Scientist: The target is the uncharacterized protein MJ1445 from Methanocaldococcus jannaschii: MSMRKIYLISDTHFNHANIIKYCNRPFSNVEEMNKTLIKNWNNVVRDKDIVYFLGDLILSKNKAKKARELLELLNGEIVFIRGNHDKFGEKFRVIEYNGYKFMLIHNPDSSYTLNFDGWIIHGHHHANHLDEYPFINPKRKSINVSVEVINYKPVSLDLIVKLIEKGKVVRTINDL

The starting nanobody, numbered sequentially along its chain, is: EVQLVESGGGLVQPGRSLTLSCAASGFTFSYYLMGWYRQAPGKQRELVAAIGEEDTYYIDSVRGRFTISRDNAKNSIYLQMNSLRPEDTALYYCARIPPGGPRYEDFFYWGQGTQVTVSS

Colleague: All structures and binding effects here are predicted rather than measured.

Scientist: In the binder's CDR3, the Gly100 backbone hydrogen-bonds to target Thr113. True or false: Gly100→Glu is predicted to cost binding.

Colleague: True, and the loss is large. The variant has no reliable modelled placement. This spot probably needs glycine's small size or backbone freedom, so Gly100 stays.

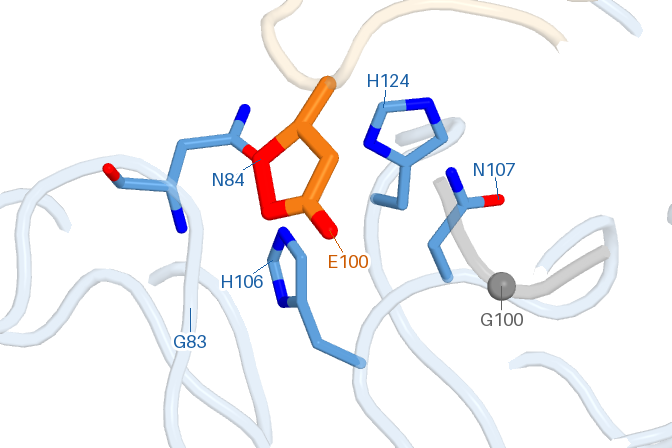
Gly100→Glu, with the old binder overlaid on the new pose, shows the old residue in gray, the new in orange, and target Asn84, Asn107 and His124 in blue. Dashes in these pictures mark polar contacts in a single prediction; only those that persist from model to model count as bonds in the text.

Scientist: Binder Arg103 rests against target Asp117, near the like charge of Lys141, and binder Phe107 lies on target Lys139 and Arg140. Does Arg103→Tyr/Phe107→Leu improve predicted binding?

Colleague: No, it's roughly neutral. The tyrosine spans target Asn115, Phe116 and Asp117, and the leucine keeps phenylalanine's partners. Hydrogen bonds form and break elsewhere, perhaps balancing out. The starting design remains the baseline.

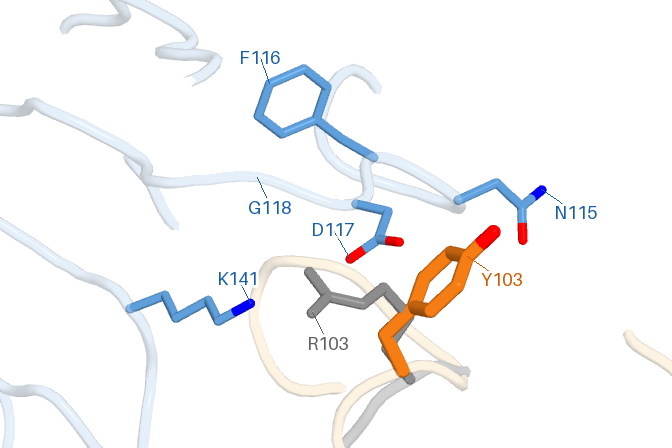
Arg103→Tyr is shown with target Asn115, Phe116, Asp117 and Lys141.

Scientist: Binder Glu54 grazes target Asn84, and binder Tyr104 leans on target Arg140. True or false: Glu54→Asn/Tyr104→Trp would boost computed affinity.

Colleague: False; it stays about level. The asparagine remains peripheral, while tryptophan also reaches target Lys141, apparently to little net effect. Neither is kept.

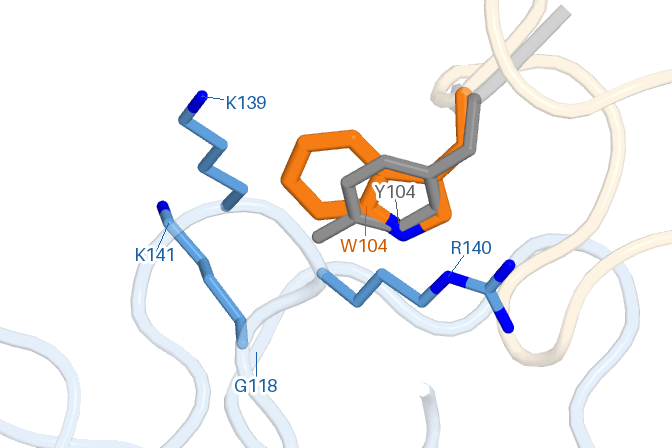
Tyr104→Trp appears with target Gly118, Lys139, Arg140 and Lys141.

Scientist: Binder Tyr104 and Phe107 both touch target Arg140, with the phenylalanine also on Lys139. Explain what Tyr104→Arg/Phe107→Leu does.

Colleague: It enhances predicted binding and becomes the baseline. The arginine hydrogen-bonds to the target backbone at Gly118 and Arg140 and lies against Lys141, while leucine preserves the old contacts. Those bonds may outweigh repulsion from the lysine, though neither mutation is tested alone.

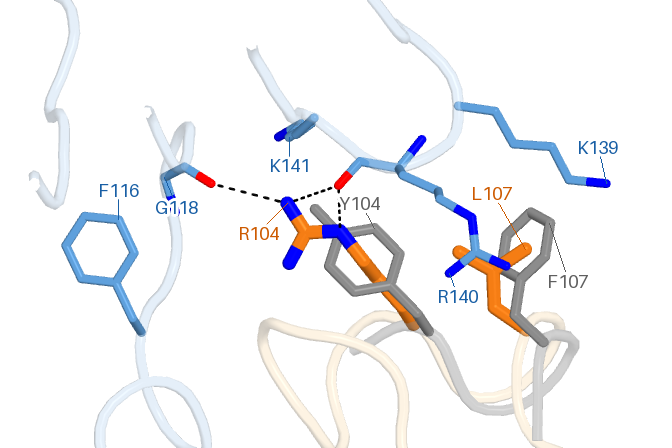
Tyr104→Arg/Phe107→Leu is shown with target Gly118, Lys139, Arg140 and Lys141.

Scientist: Binder Arg103 now forms a salt bridge with target Asp117, and binder Glu54 still brushes target Asn84. Following Glu54→Asp/Arg103→Tyr, how does the variant compare with the baseline?

Colleague: It is predicted to bind better, and both mutations carry forward. The aspartate makes little contact, while tyrosine covers target Asn115, Phe116 and Asp117. This tyrosine was part of a neutral pair earlier, so context may matter: it now removes a positive charge beside binder Arg104. The aspartate could also contribute.

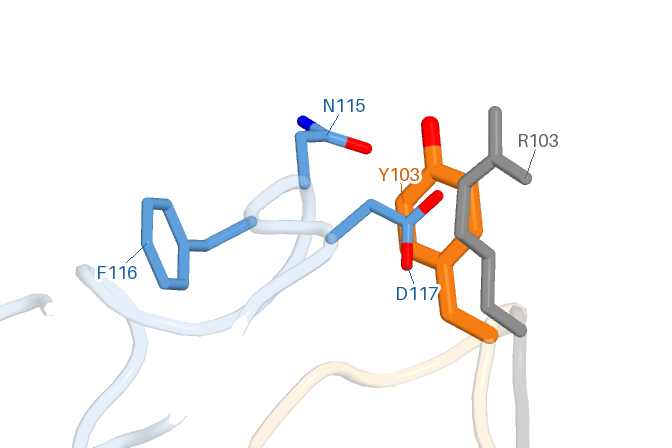
Arg103→Tyr appears with target Asn115, Phe116 and Asp117.

Scientist: Binder Asp106 only skims target Lys139. True or false: Asp106→Glu would cost some predicted binding.

Colleague: True, so aspartate stays. Glutamate hardly engages the lysine either, and binder Tyr103 loses target Asn115 and Phe116, despite contacts gained nearby. With charge unchanged, the extra length may be shifting CDR3.

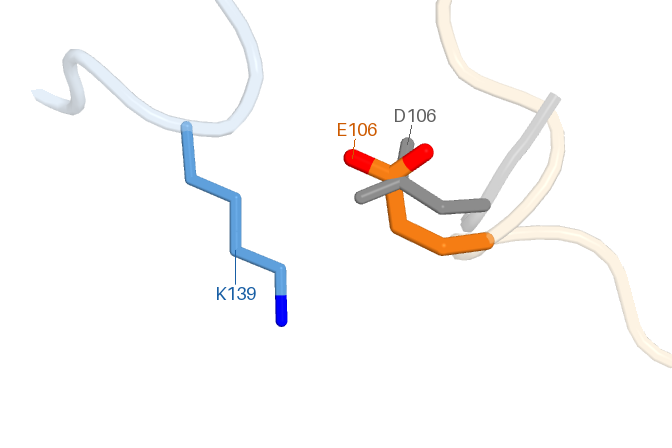
Asp106→Glu is shown with target Lys139.

Scientist: Binder Glu53 hydrogen-bonds to target Asn84, and binder Gly101 just reaches target Thr113 and Leu114. Does Glu53→Tyr/Gly101→Leu improve modelled binding?

Colleague: No, it makes it worse, and the baseline stands. The new tyrosine loses that hydrogen bond. Leucine contacts target Asn115 and Asp117 and bonds backbone to backbone with Phe116, while binder Tyr103 trades its packing there for other contacts. Either the lost bond or this rearrangement could be responsible.

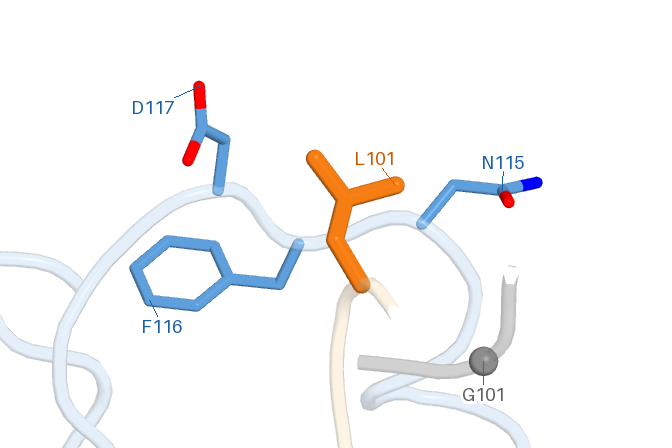
Gly101→Leu is shown with target Asn115, Phe116 and Asp117, the old binder overlaid on the new pose.

Scientist: Binder Leu33, in CDR1, nestles against target Asp109, Ser110, Ser111 and Leu114. True or false: Leu33→Tyr would raise predicted affinity.

Colleague: False; it falls sharply, and no dependable pose emerges. The larger, partly polar ring probably cannot fit where leucine does. Leucine stays.

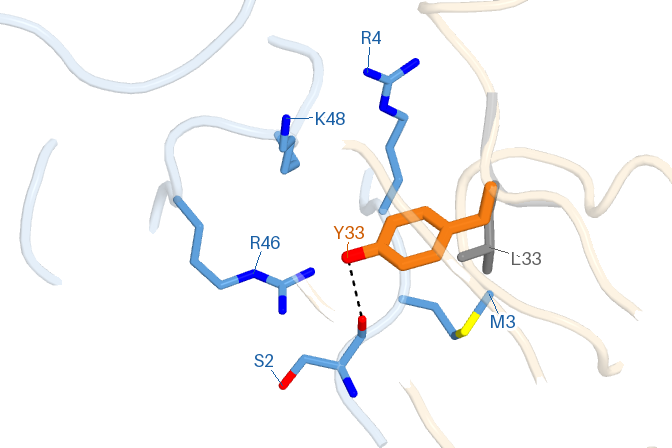
Leu33→Tyr is shown with target Met3, Arg4, Arg46 and Lys48, the old binder overlaid on the new pose.

Scientist: Binder Pro102 makes glancing contact with target Leu114. Explain the effect of Pro102→Leu.

Colleague: It slightly enhances predicted binding and joins the baseline. The new leucine's contact is just as marginal, so contacts don't explain the gain. Releasing proline's backbone constraint might help CDR3 settle.

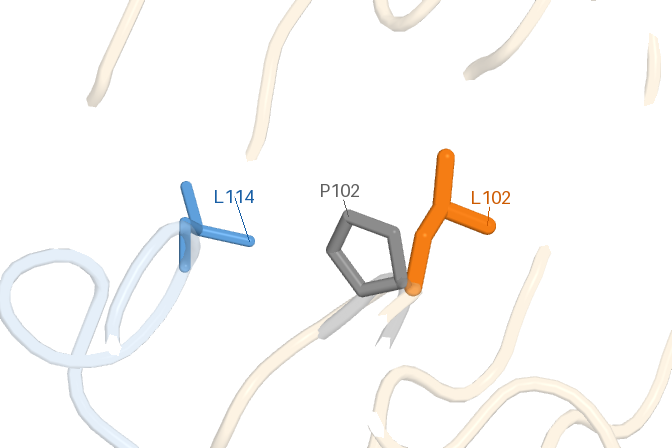
Pro102→Leu appears with target Leu114.

Scientist: Binder Pro99 sits against target Pro108, while binder Phe108 has no consistent target partner. Following Pro99→Ala/Phe108→Asn, how does binding compare with the baseline?

Colleague: It is predicted to be worse, so neither is kept. Alanine still touches target Pro108, but target Leu114 loses binder Ile97 and gains binder Leu102. The loop may miss proline's rigidity or phenylalanine's internal support; this pair cannot separate them.

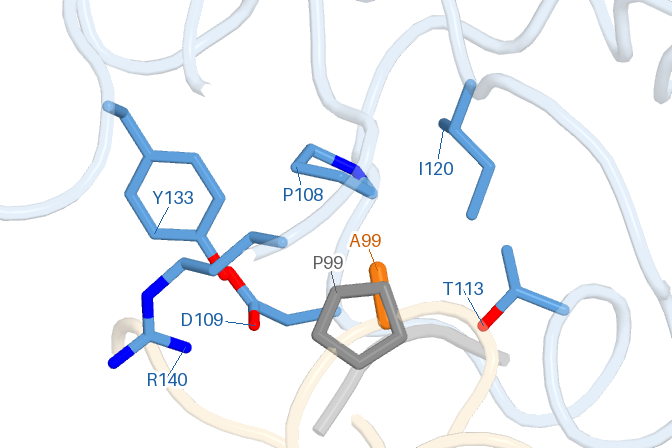
Pro99→Ala is shown with target Pro108, Thr113 and Tyr133.

Scientist: Binder Asp55, in CDR2, hydrogen-bonds to target Ser110 and the Ser111 backbone. True or false: Asp55→Thr would sacrifice binding.

Colleague: False; predicted binding is retained. Threonine bonds to both the backbone and side chain of target Ser111 and touches Tyr112. A small hydrogen-bonding group seems sufficient without the charge. With no clear gain, aspartate stays.

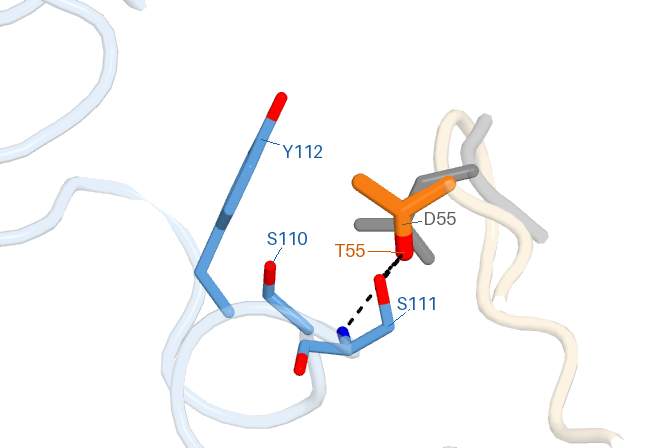
Asp55→Thr appears with target Ser110, Ser111 and Tyr112.

Scientist: Binder Thr56 grazes target Ser111, and binder Tyr103 covers target Asn115, Phe116 and Asp117. Does Thr56→Leu/Tyr103→Arg improve binding?

Colleague: No, predicted binding is far worse, and both are dropped. The leucine remains peripheral, arginine keeps only target Asp117, and binder Ile97 loses target Leu114. Losing the ring's broad contact is a plausible cause, though leucine may share the blame.

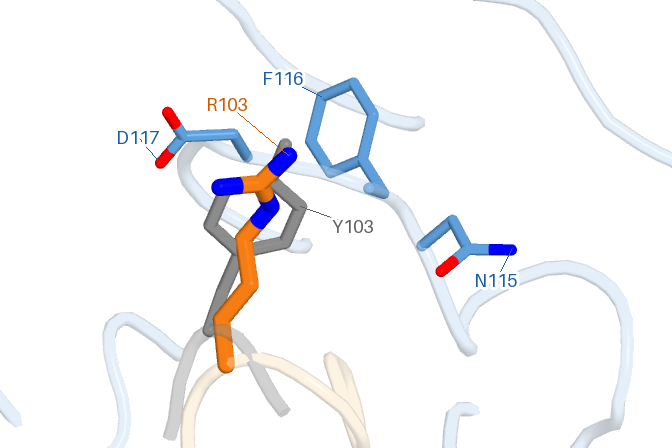
Tyr103→Arg is shown with target Asn115, Phe116 and Asp117.

Scientist: Binder Glu53 now hydrogen-bonds to target Asn84 and Asn107, and binder Leu107 rests on target Lys139 and Arg140. True or false: Glu53→Phe/Leu107→Gln would boost affinity.

Colleague: False; computed affinity goes down, leaving the baseline unchanged. Glutamine keeps leucine's partners and adds a bond to the target Lys139 backbone. Phenylalanine touches target Asn84 but cannot replace glutamate's hydrogen bonds. That may explain the loss, as with tyrosine there, though neither aromatic is tested alone.

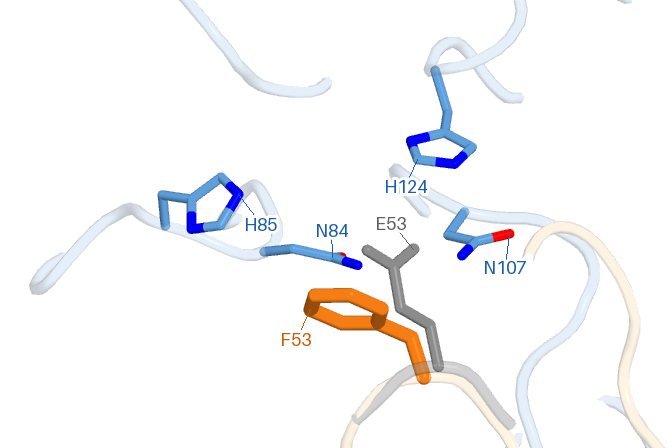
Glu53→Phe appears with target Asn84, His85, Asn107 and His124.

Scientist: With binder Leu107 against target Lys139 and Arg140, explain what Leu107→Trp does.

Colleague: It greatly impairs predicted binding, so leucine stays. Tryptophan touches the same pair, but binder Asp55 loses its bond to target Ser110, and binder Ile97 loses target Leu114. Since phenylalanine is accommodated here, the still bulkier indole may shift the binder, despite some new contacts elsewhere.

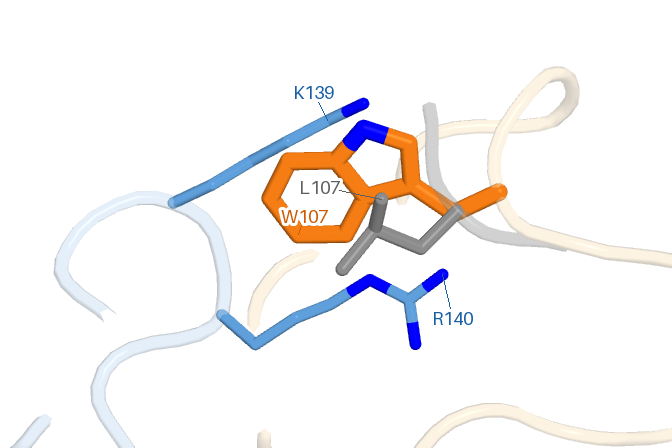
Leu107→Trp is shown with target Lys139 and Arg140.

Scientist: Binder Tyr103 spans target Asn115 to Asp117, and binder Arg104 bonds to the target backbone at Gly118 and Arg140. Following Tyr103→Lys/Arg104→Gln, how does the variant compare?

Colleague: It is expected to bind worse than the baseline and is set aside. Lysine touches only target Asp117, while glutamine keeps the bond to target Arg140 but misses Gly118 and Lys141. Both retreats could contribute.

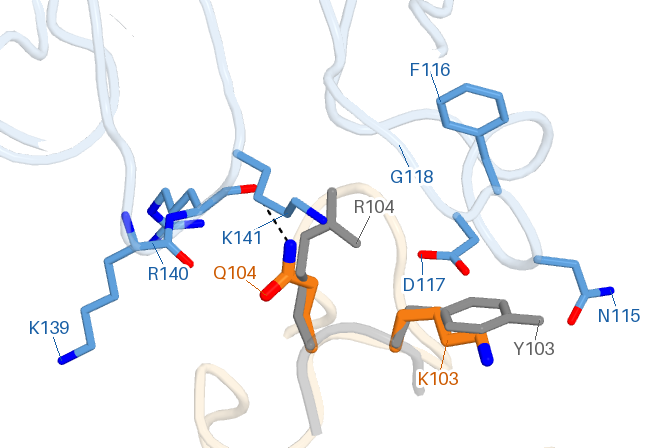
Tyr103→Lys/Arg104→Gln appears with target Asn115 to Gly118 and Lys139 to Lys141.

Scientist: Binder Leu33 and Asp55 both engage target Ser110 and Ser111, with the leucine also on Asp109 and Leu114. True or false: Leu33→Asn/Asp55→Asn would cost binding.

Colleague: True, the predicted loss is large, and neither is kept. The pose is too uncertain to assign contacts. Lost nonpolar packing is a reasonable suspect, given that binder position 55 tolerates uncharged threonine, but the effects aren't separated.

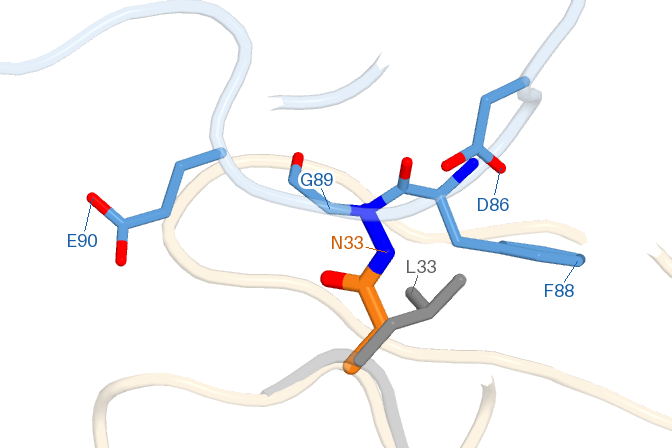
Leu33→Asn is shown with target Asp86, Phe88 and Glu90, the old binder overlaid on the new pose.

Scientist: Which design ranks best overall?

Colleague: The one carrying Glu54→Asp/Pro102→Leu/Arg103→Tyr/Tyr104→Arg/Phe107→Leu. It is predicted to bind far better than the start, with a confidently modelled interface.

Its sequence is: EVQLVESGGGLVQPGRSLTLSCAASGFTFSYYLMGWYRQAPGKQRELVAAIGEDDTYYIDSVRGRFTISRDNAKNSIYLQMNSLRPEDTALYYCARIPPGGLYREDLFYWGQGTQVTVSS

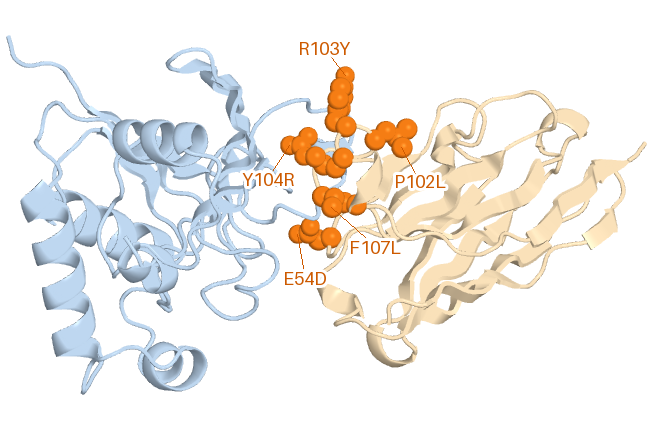
The final complex shows the target in pale blue and the binder in pale orange, with side chains that differ from the start as orange spheres.

Scientist: What does this target want from a binder?

Colleague: The predictions favor a close fit along target Pro108 to Leu114, supplied by binder Leu33 and Gly100 alongside Tyr57, Ile97 and Pro99. They favor hydrogen-bonding groups in CDR2: Glu53 facing target Asn84 and Asn107, and aspartate or threonine at 55 facing target Ser111. Binder Tyr32 and Arg96 hold target Glu132, though neither is varied.

In CDR3, the favored combination is a tyrosine at 103 across target Asn115 to Asp117, an arginine at 104 reaching the target backbone, and a medium-sized leucine at 107 against target Lys139 and Arg140. That evidence comes mostly from paired mutations, while leucine at binder position 102 adds a little on its own.

On the binder, the predictions argue against glutamate at 100 or 106, tyrosine at 33 and tryptophan at 107. Less directly, they disfavor asparagine at 33, aromatics at 53 and a positive side chain at 103, even with target Asp117 next to it.